Mutations in a minibinder against a RidA family protein

The binder covered a largely helical, highly charged surface of a RidA family protein from Alphaproteobacteria, along with a nonpolar loop beside it. All structures and binding outcomes here were predicted by computation, and none was tested experimentally.

Target sequence: MTFLKHVPSTISPSFSEALSIVTPAGTWIFISGQVGVPLPPAQGDVTFEVEVRTTFERIRESLGKAGAGMEHVVNIKTYLTDLAPYGVFSRIRGEIFPNNPPTSTAVQVAGLLLNATIEIDAVAFLPTGAAA

Starting binder sequence: SNRRISALLHLRRKRKGIDAKAVAEDARRELGSSEYDELLRLLFNRLREARNKPEFYVLLSNVKADDAKKIIRVLEKHGYKVKSVHVMPN

Predicted structure:
């Protein structure tokens, strides 16, 4: 019986975009960290908000491939290269998770790949018989 | 050439009751190819999920720029205002 289901990464064979662990009570879904860097030369505060929203929409897309939605997210970790715009991120997080918000950690890091300023990973739980 | 990109769309609903299925079906017809079937399924689900929101975001992933323009025209035809488009690497 296969209890692991993979959404393979289009970036590298060494990790999954999403990995599902199927149990009798439901499915645990782990989403690799996502970034949302716009094409240059976009700059400024609008660029950070777009980056945050793109990152969340990529998480939504990956969840959708695994049969889940944002309402199934139970945990996120947020990695920021600069904490100054935390308020913009926090406002958007509230828009994304208006009900039953996930557990959340946000930390500053020295750098992110692809010149990203934010990266977010997520864990979701899809109860048996539920669907997005 | 018509390279593949991702596009973040900021949509505003101009009216209530837009039929998400009709939008996806129209987009399929405009695109003329099954290569976007997964994208259109995700679009349908997103439009349905957001049916009660006056504004929301949609991501079109891994799409040719000309095909993204066709999808945008279909969205506008059905009663969405596309407030902004932000293009990024796939």
């Amino acid at each position: 019986m296969t209890f692991l289901k993979h959404v393979p990464s289009t970036i590298s064979p060494s990790f999954s975009e999403a990995l599902s662990i199927v149990t009798p009570a439901g499915t645990w879904i782990f989403i690799s960290g996502q970034v949302g860097v716009p094409l240059p030369p976009a700059q400024g505060d609008v660029t950070f908000e777009v980056e945050v929203r793109t990152t969340f929409e990529r998480i939504r897309e990956s969840l959708g491939k695994a049969g889940a939605g944002m309402e199934h997210v139970v945990n996120i970790k947020t990695y920021l290269t600069d904490l100054a715009p935390y308020g913009v991120f926090s406002r958007i997080r509230g828009e994304i998770f208006p009900n039953n918000p996930p557990t959340s950690t946000a930390v500053q890091v020295a750098g992110l790949l692809l010149n990203a300023t934010i990266e977010i990973d997520a864990v979701a739980f899809l109860p048996t018989g539920a669907a997005a | 050439s018509n390279r593949r990109i991702s596009a973040l769309l900021h949509l505003r609903r101009k009216r209530k009751g837009i039929d998400a299925k009709a939008v996806a079906e129209d987009a399929r017809r405009e695109l003329g190819s099954s290569e976007y079937d997964e994208l259109l399924r995700l679009l349908f689900n997103r439009l349905r999920e957001a049916r009660n929101k006056p504004e929301f975001y949609v991501l079109l992933s891994n799409v040719k720029a000309d095909d993204a323009k066709k999808i945008i025209r279909v969205l506008e035809k059905h009663g969405y205002k596309v407030k902004s488009v932000h293009v990024m690497p796939n």

The 90-residue minibinder met this surface with its second helix and three strands. Each design was made from and compared with the parent, meaning the best sequence up to that point. Mutations always refer to the binder.

Glu38Ser + Arg46Glu changed the second helix, where Glu38 lay against target Lys65, and Arg46 formed a salt bridge with target Glu57 while resting on target Arg60. The pair was predicted to diminish binding sharply. No reliable binding pose emerged. Placing an acid beside target Glu57 may have caused repulsion, though the serine could also have contributed.

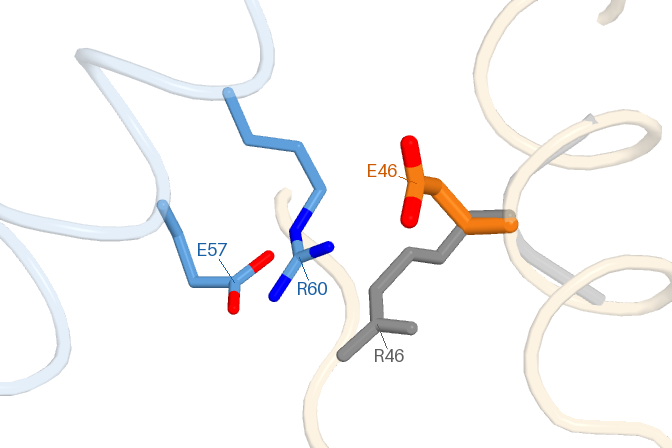
Arg46Glu overlaid on the parent's pose near target Glu57 and Arg60, with the old side chain gray, the new one orange and target residues blue. Only one of the repeated predictions is pictured each time, with dashes for its possible hydrogen bonds; the text counts only contacts that most of the models share.

Glu38Asp + Met88Gln shortened the acid beside target Lys65 and replaced a third-strand methionine that touched target Pro38 and Thr54. This design was predicted to be deleterious. Asp38 made no lasting contact, while Gln88 hydrogen-bonded to the backbone of target Gly36 and lay against target Val37 and Val46. Either the shorter reach or the loss of methionine's nonpolar packing could have been responsible.

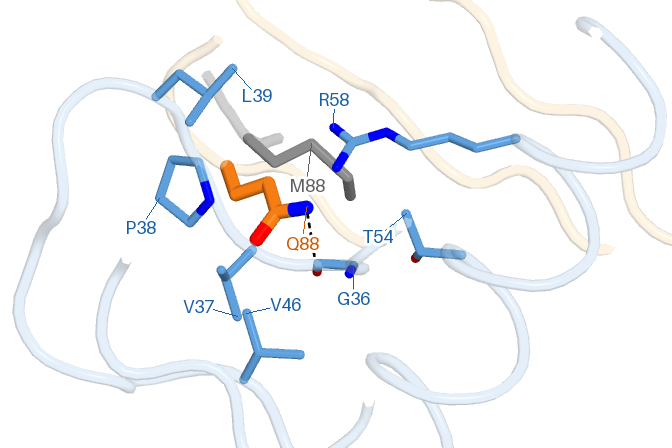
Met88Gln among target Gly36, Val37, Pro38, Val46 and Thr54.

Arg46Lys + Glu49Met altered the binder's salt bridges to target Glu57 and Arg60, respectively. Predicted binding diminished greatly, and the binder could not be placed with confidence. Lysine kept the positive charge, but methionine could not pair with target Arg60, a plausible if unisolated cause.

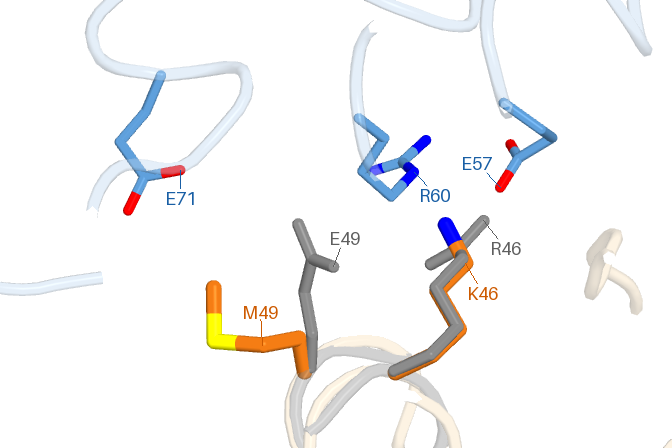
Arg46Lys + Glu49Met overlaid on the parent's pose, with target Glu57, Arg60 and Glu71.

In Leu42Tyr + Tyr57Ser, the helix leucine had rested on target Glu61 and Gly64, and the second-strand tyrosine on target Arg53 and Glu57. The combination was predicted to be strongly deleterious and left the pose uncertain. Tyrosine may have been too bulky against the target helix, or serine too small to replace a ring.

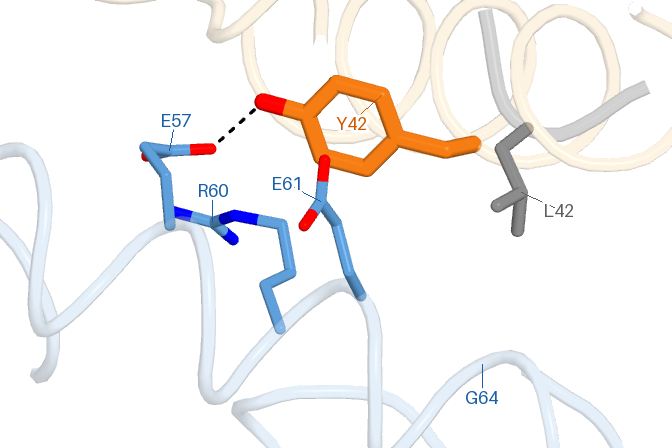
Leu42Tyr beside target Glu57, Arg60, Glu61 and Gly64.

Glu38Trp + Ser61Asn replaced the glutamate next to target Lys65 and a second-strand serine that hydrogen-bonded to target Glu61. A steep loss of binding was predicted, with no dependable complex. Both side chains grew, so crowding at either site was possible.

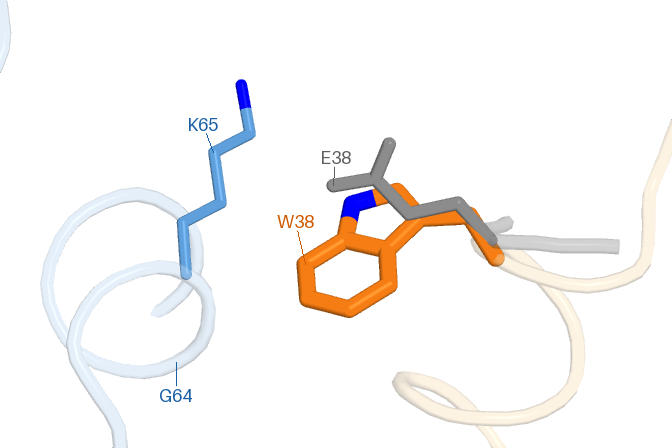
Glu38Trp near target Gly64 and Lys65.

Pro89Val changed a loop residue just past the third strand that only grazed target Val37, Pro38, Leu39 and Arg58. It was predicted to boost binding. Val89 formed a backbone-to-backbone hydrogen bond with target Val37 and nestled against that residue and target Leu39. Unlike proline, valine has a backbone NH to donate, and its branched, nonpolar side chain probably suited this loop. This design became the parent.

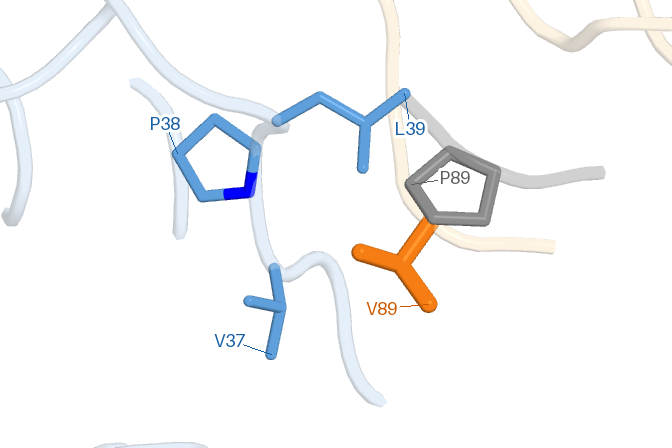
Pro89Val alongside target Val37, Pro38 and Leu39.

Arg46Ile + Val87Glu changed the arginine paired with target Glu57 and a third-strand valine that met target Leu39 through both side-chain packing and a backbone hydrogen bond. Together they were predicted to be highly deleterious. No trustworthy pose remained. Isoleucine offered nothing polar to a charged patch, and glutamate put a charge beside a leucine, so either may have hurt.

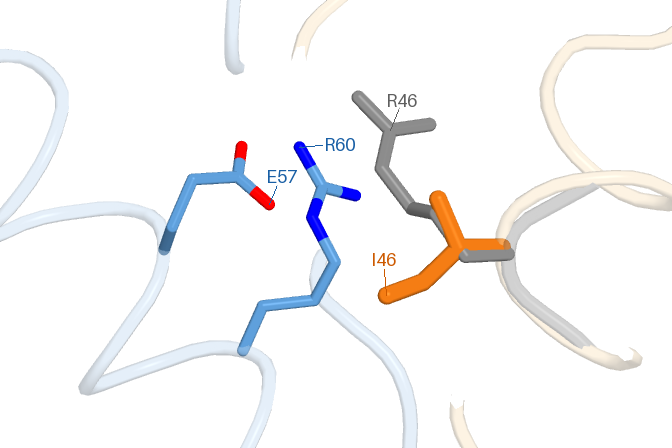
Arg46Ile overlaid on the parent's pose, near target Glu57 and Arg60.

Tyr57His put a smaller ring where tyrosine lay against target Arg53 and Glu57. The mutation was predicted to be neutral. His57 kept both contacts, although binder Val87 stopped packing against target Leu39. A flat ring seemed sufficient here without the tyrosine hydroxyl. The parent was retained.

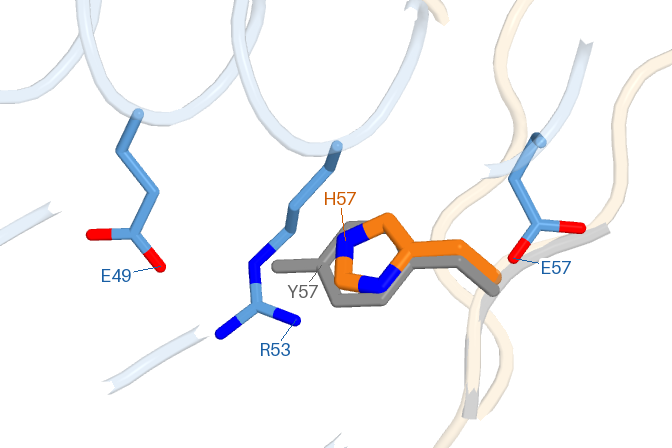
Tyr57His with target Glu49, Arg53 and Glu57.

Ser6Gln + His86Val involved a first-strand serine that brushed target Arg58 and a third-strand histidine resting on target Val50. The pair was predicted to diminish binding severely, and no clear pose was found. Valine may have been too short to replace the histidine, but the longer glutamine could also have interfered.

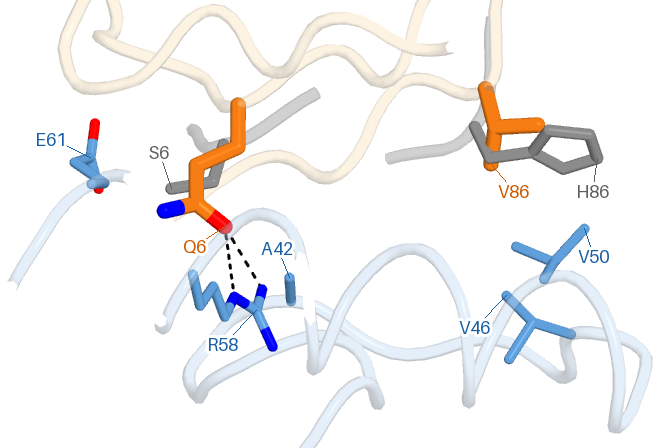
Ser6Gln + His86Val with target Val46, Val50, Arg58 and Glu61.

Ala22Lys + Glu30Arg added positive charge to the first helix, where neither original residue had lasting contact with the target. The predicted effect was strongly deleterious. The new side chains made no lasting contact either, so the contacts did not explain the result.

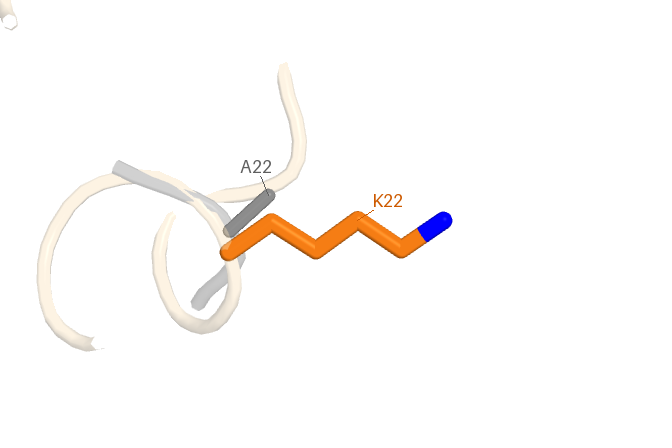
Ala22Lys, with no target residue close enough to be drawn.

Val58Pro changed a second-strand residue that only skimmed target Glu57. Binding was predicted to diminish greatly. Proline skimmed the same residue, but binder Leu8 and Tyr57 lost their packing on it, and binder Val87 lost its backbone bond to target Leu39. New contacts, including binder Leu59 with target Thr54, did not compensate. Proline fits poorly within strands and may have distorted the sheet.

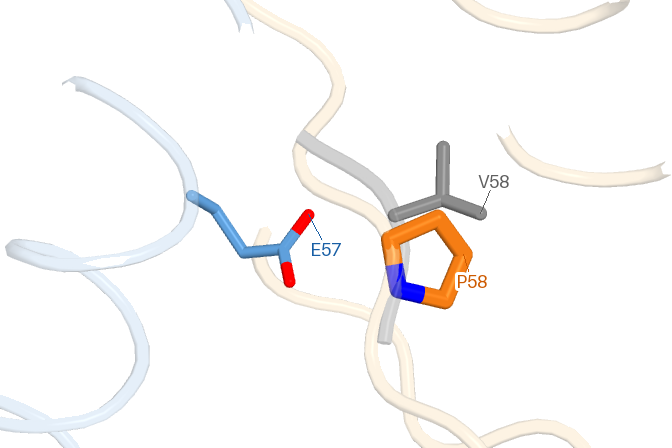
Val58Pro next to target Glu57.

Tyr57Met exchanged the ring lying on target Arg53 and Glu57 for a flexible chain. This was predicted to be highly deleterious. Met57 touched the same residues, and binder Val87 came away from target Leu39, just as with histidine. The contacts therefore did not explain the difference, though a rigid, flat side chain may have mattered.

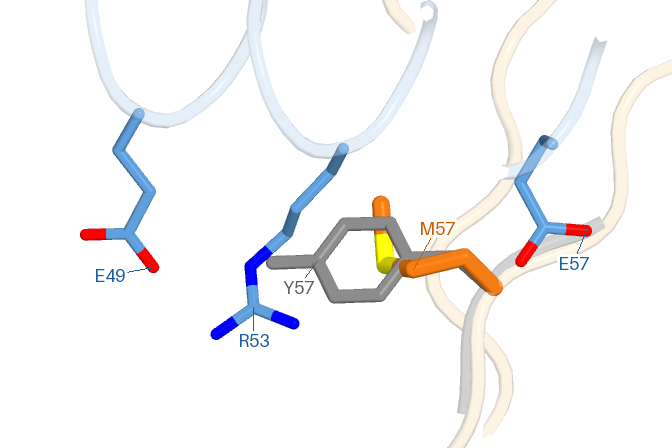
Tyr57Met with target Glu49, Arg53 and Glu57.

Met88Tyr introduced a ring where methionine sat against target Pro38 and Thr54. The prediction was for sharply diminished binding. Tyr88 kept that packing and hydrogen-bonded to target Thr54, and binder His86 gained a bond to the backbone of target Asp45. However, binder Val87 and Val89 lost their backbone bonds to target Leu39 and Val37, suggesting that the bulky ring displaced the strand from the loop.

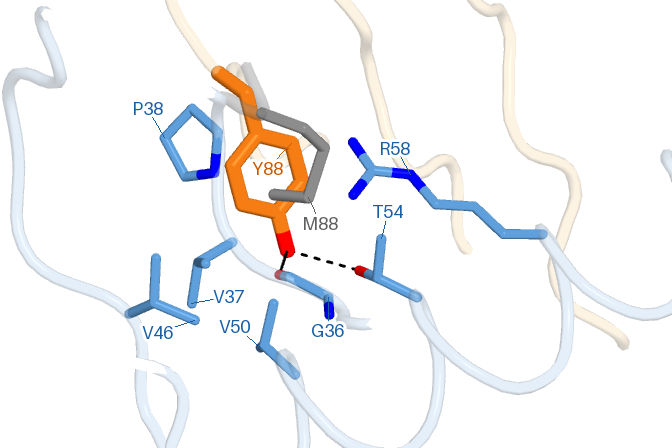
Met88Tyr among target Val37, Pro38, Val50 and Thr54.

Arg46Lys + His86Trp replaced the arginine spanning target Glu57 and Arg60 and the histidine on target Val50. The design was predicted to be very deleterious and had no reliable pose. Tryptophan may have been too large, although lysine, present in an earlier pair that also lost its pose, was equally suspect.

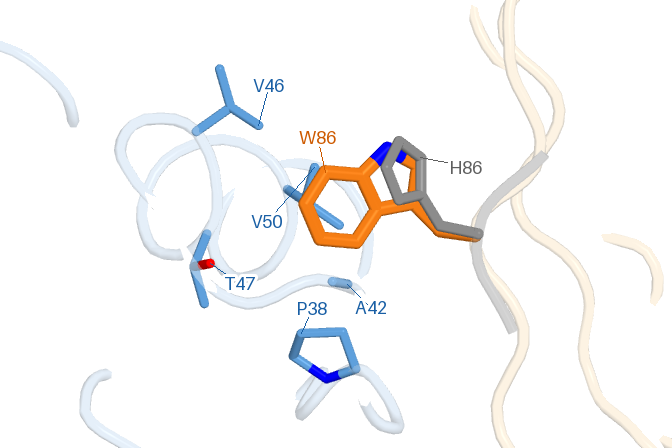
His86Trp overlaid on the parent's pose, near target Pro38, Val46 and Val50.

Val58Lys placed a positive charge at the strand position that lightly touched target Glu57. It was predicted to diminish binding substantially. Lys58 formed a salt bridge with target Glu61, and other contacts appeared, including a backbone bond from binder Val89 to target Gln43. Yet the backbone bonds to target Val37 and Leu39 disappeared. As with proline, replacing this valine seemed to shift the binder's hold on the loop.

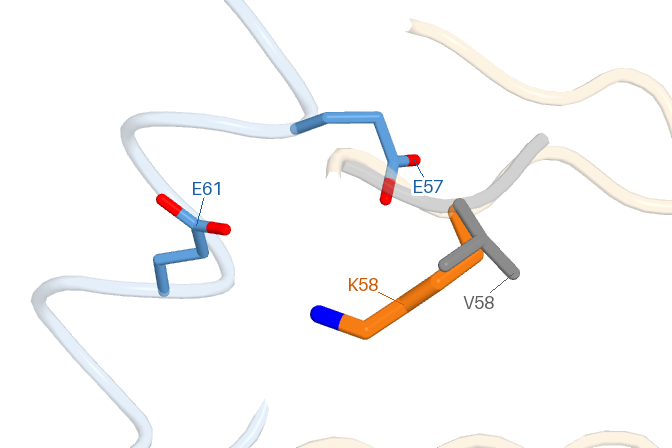
Val58Lys with target Glu57 and Glu61.

Leu8Arg changed a first-strand leucine resting against target Glu57. A strongly deleterious effect was predicted, and the binder had no well-defined placement. Although arginine can pair with glutamate, it may have been too long here, or repelled by nearby target Arg53 and Arg58.

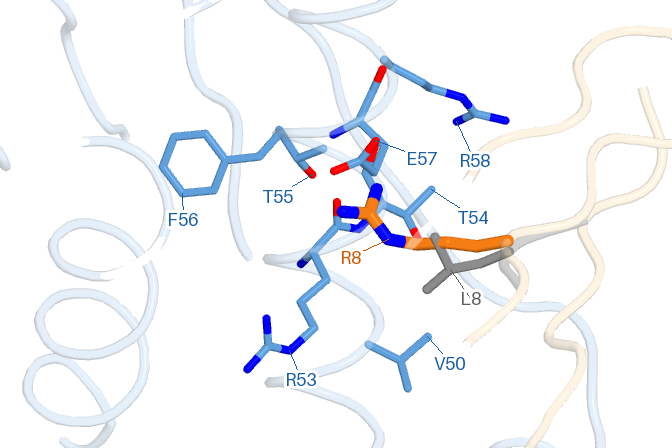
Leu8Arg overlaid on the parent's pose, with target Arg53, Thr54, Glu57 and Arg58.

Arg46His + Val87Tyr replaced the arginine that paired with target Glu57 while lying close to the like-charged target Arg60, and the valine that packed and backbone-bonded with target Leu39. The pair was predicted to be beneficial. His46 gave up the salt bridge but hydrogen-bonded to target Arg60 and still lay against it. Tyr87 kept only the backbone bond, and binder Tyr57 lost contact with target Glu57. A mostly uncharged histidine may have relieved repulsion, but neither mutation was tried alone. Both were carried into the new parent.

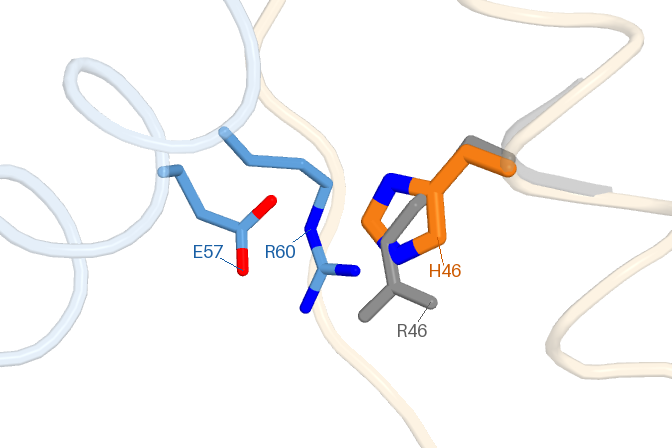
Arg46His beside target Glu57 and Arg60.

His46Gln + Leu59His changed the histidine bonded to target Arg60 and a second-strand leucine lying across target Glu57 and Arg58. The two were predicted to diminish binding drastically, leaving no credible pose. Glutamine may have been a poor substitute for the ring, or histidine too polar for the leucine's place against the nonpolar stems of those target side chains.

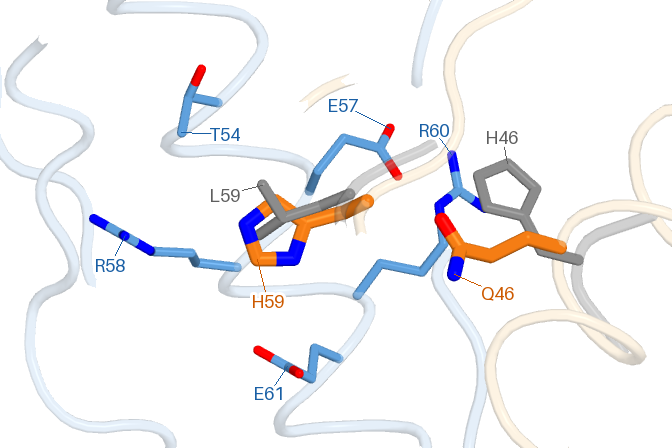
His46Gln + Leu59His overlaid on the parent's pose, with target Glu57, Arg58 and Arg60.

The best design overall carried Arg46His + Val87Tyr + Pro89Val. It had a confidently modelled interface and was predicted to bind far better than the starting binder.

Final binder sequence: SNRRISALLHLRRKRKGIDAKAVAEDARRELGSSEYDELLRLLFNHLREARNKPEFYVLLSNVKADDAKKIIRVLEKHGYKVKSVHYMVN

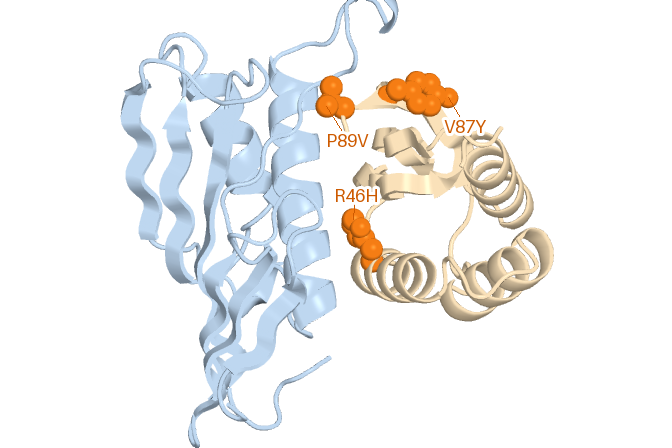
The final complex, with the target pale blue, the binder pale orange and the side chains that differ from the start as orange spheres.

Along the target's loop, the predictions favored backbone hydrogen bonds from binder positions 87 and 89 to target Leu39 and Val37, with nonpolar valine rather than proline at 89. Between them, flexible Met88 fitted against target Pro38, Val50 and Thr54, while binder His86 also rested on target Val50.

On the target's charged helix, the favored binder had compact, nonpolar Leu8, Leu42 and Leu59, and a ring at 57 against target Arg53. Binder His46 and acidic Glu49 engaged target Arg60, small, polar Ser61 bonded to target Glu61, and Glu38 reached target Lys65. Many of these positions were changed only in pairs, so their individual requirements remained uncertain.

The predictions argued against arginine at binder position 8, methionine at 57, proline or lysine in place of Val58, tyrosine at 88, and the paired basic mutations on the first helix. A new salt bridge or side-chain hydrogen bond was not favored when it came at the cost of the backbone pairing with the target's loop.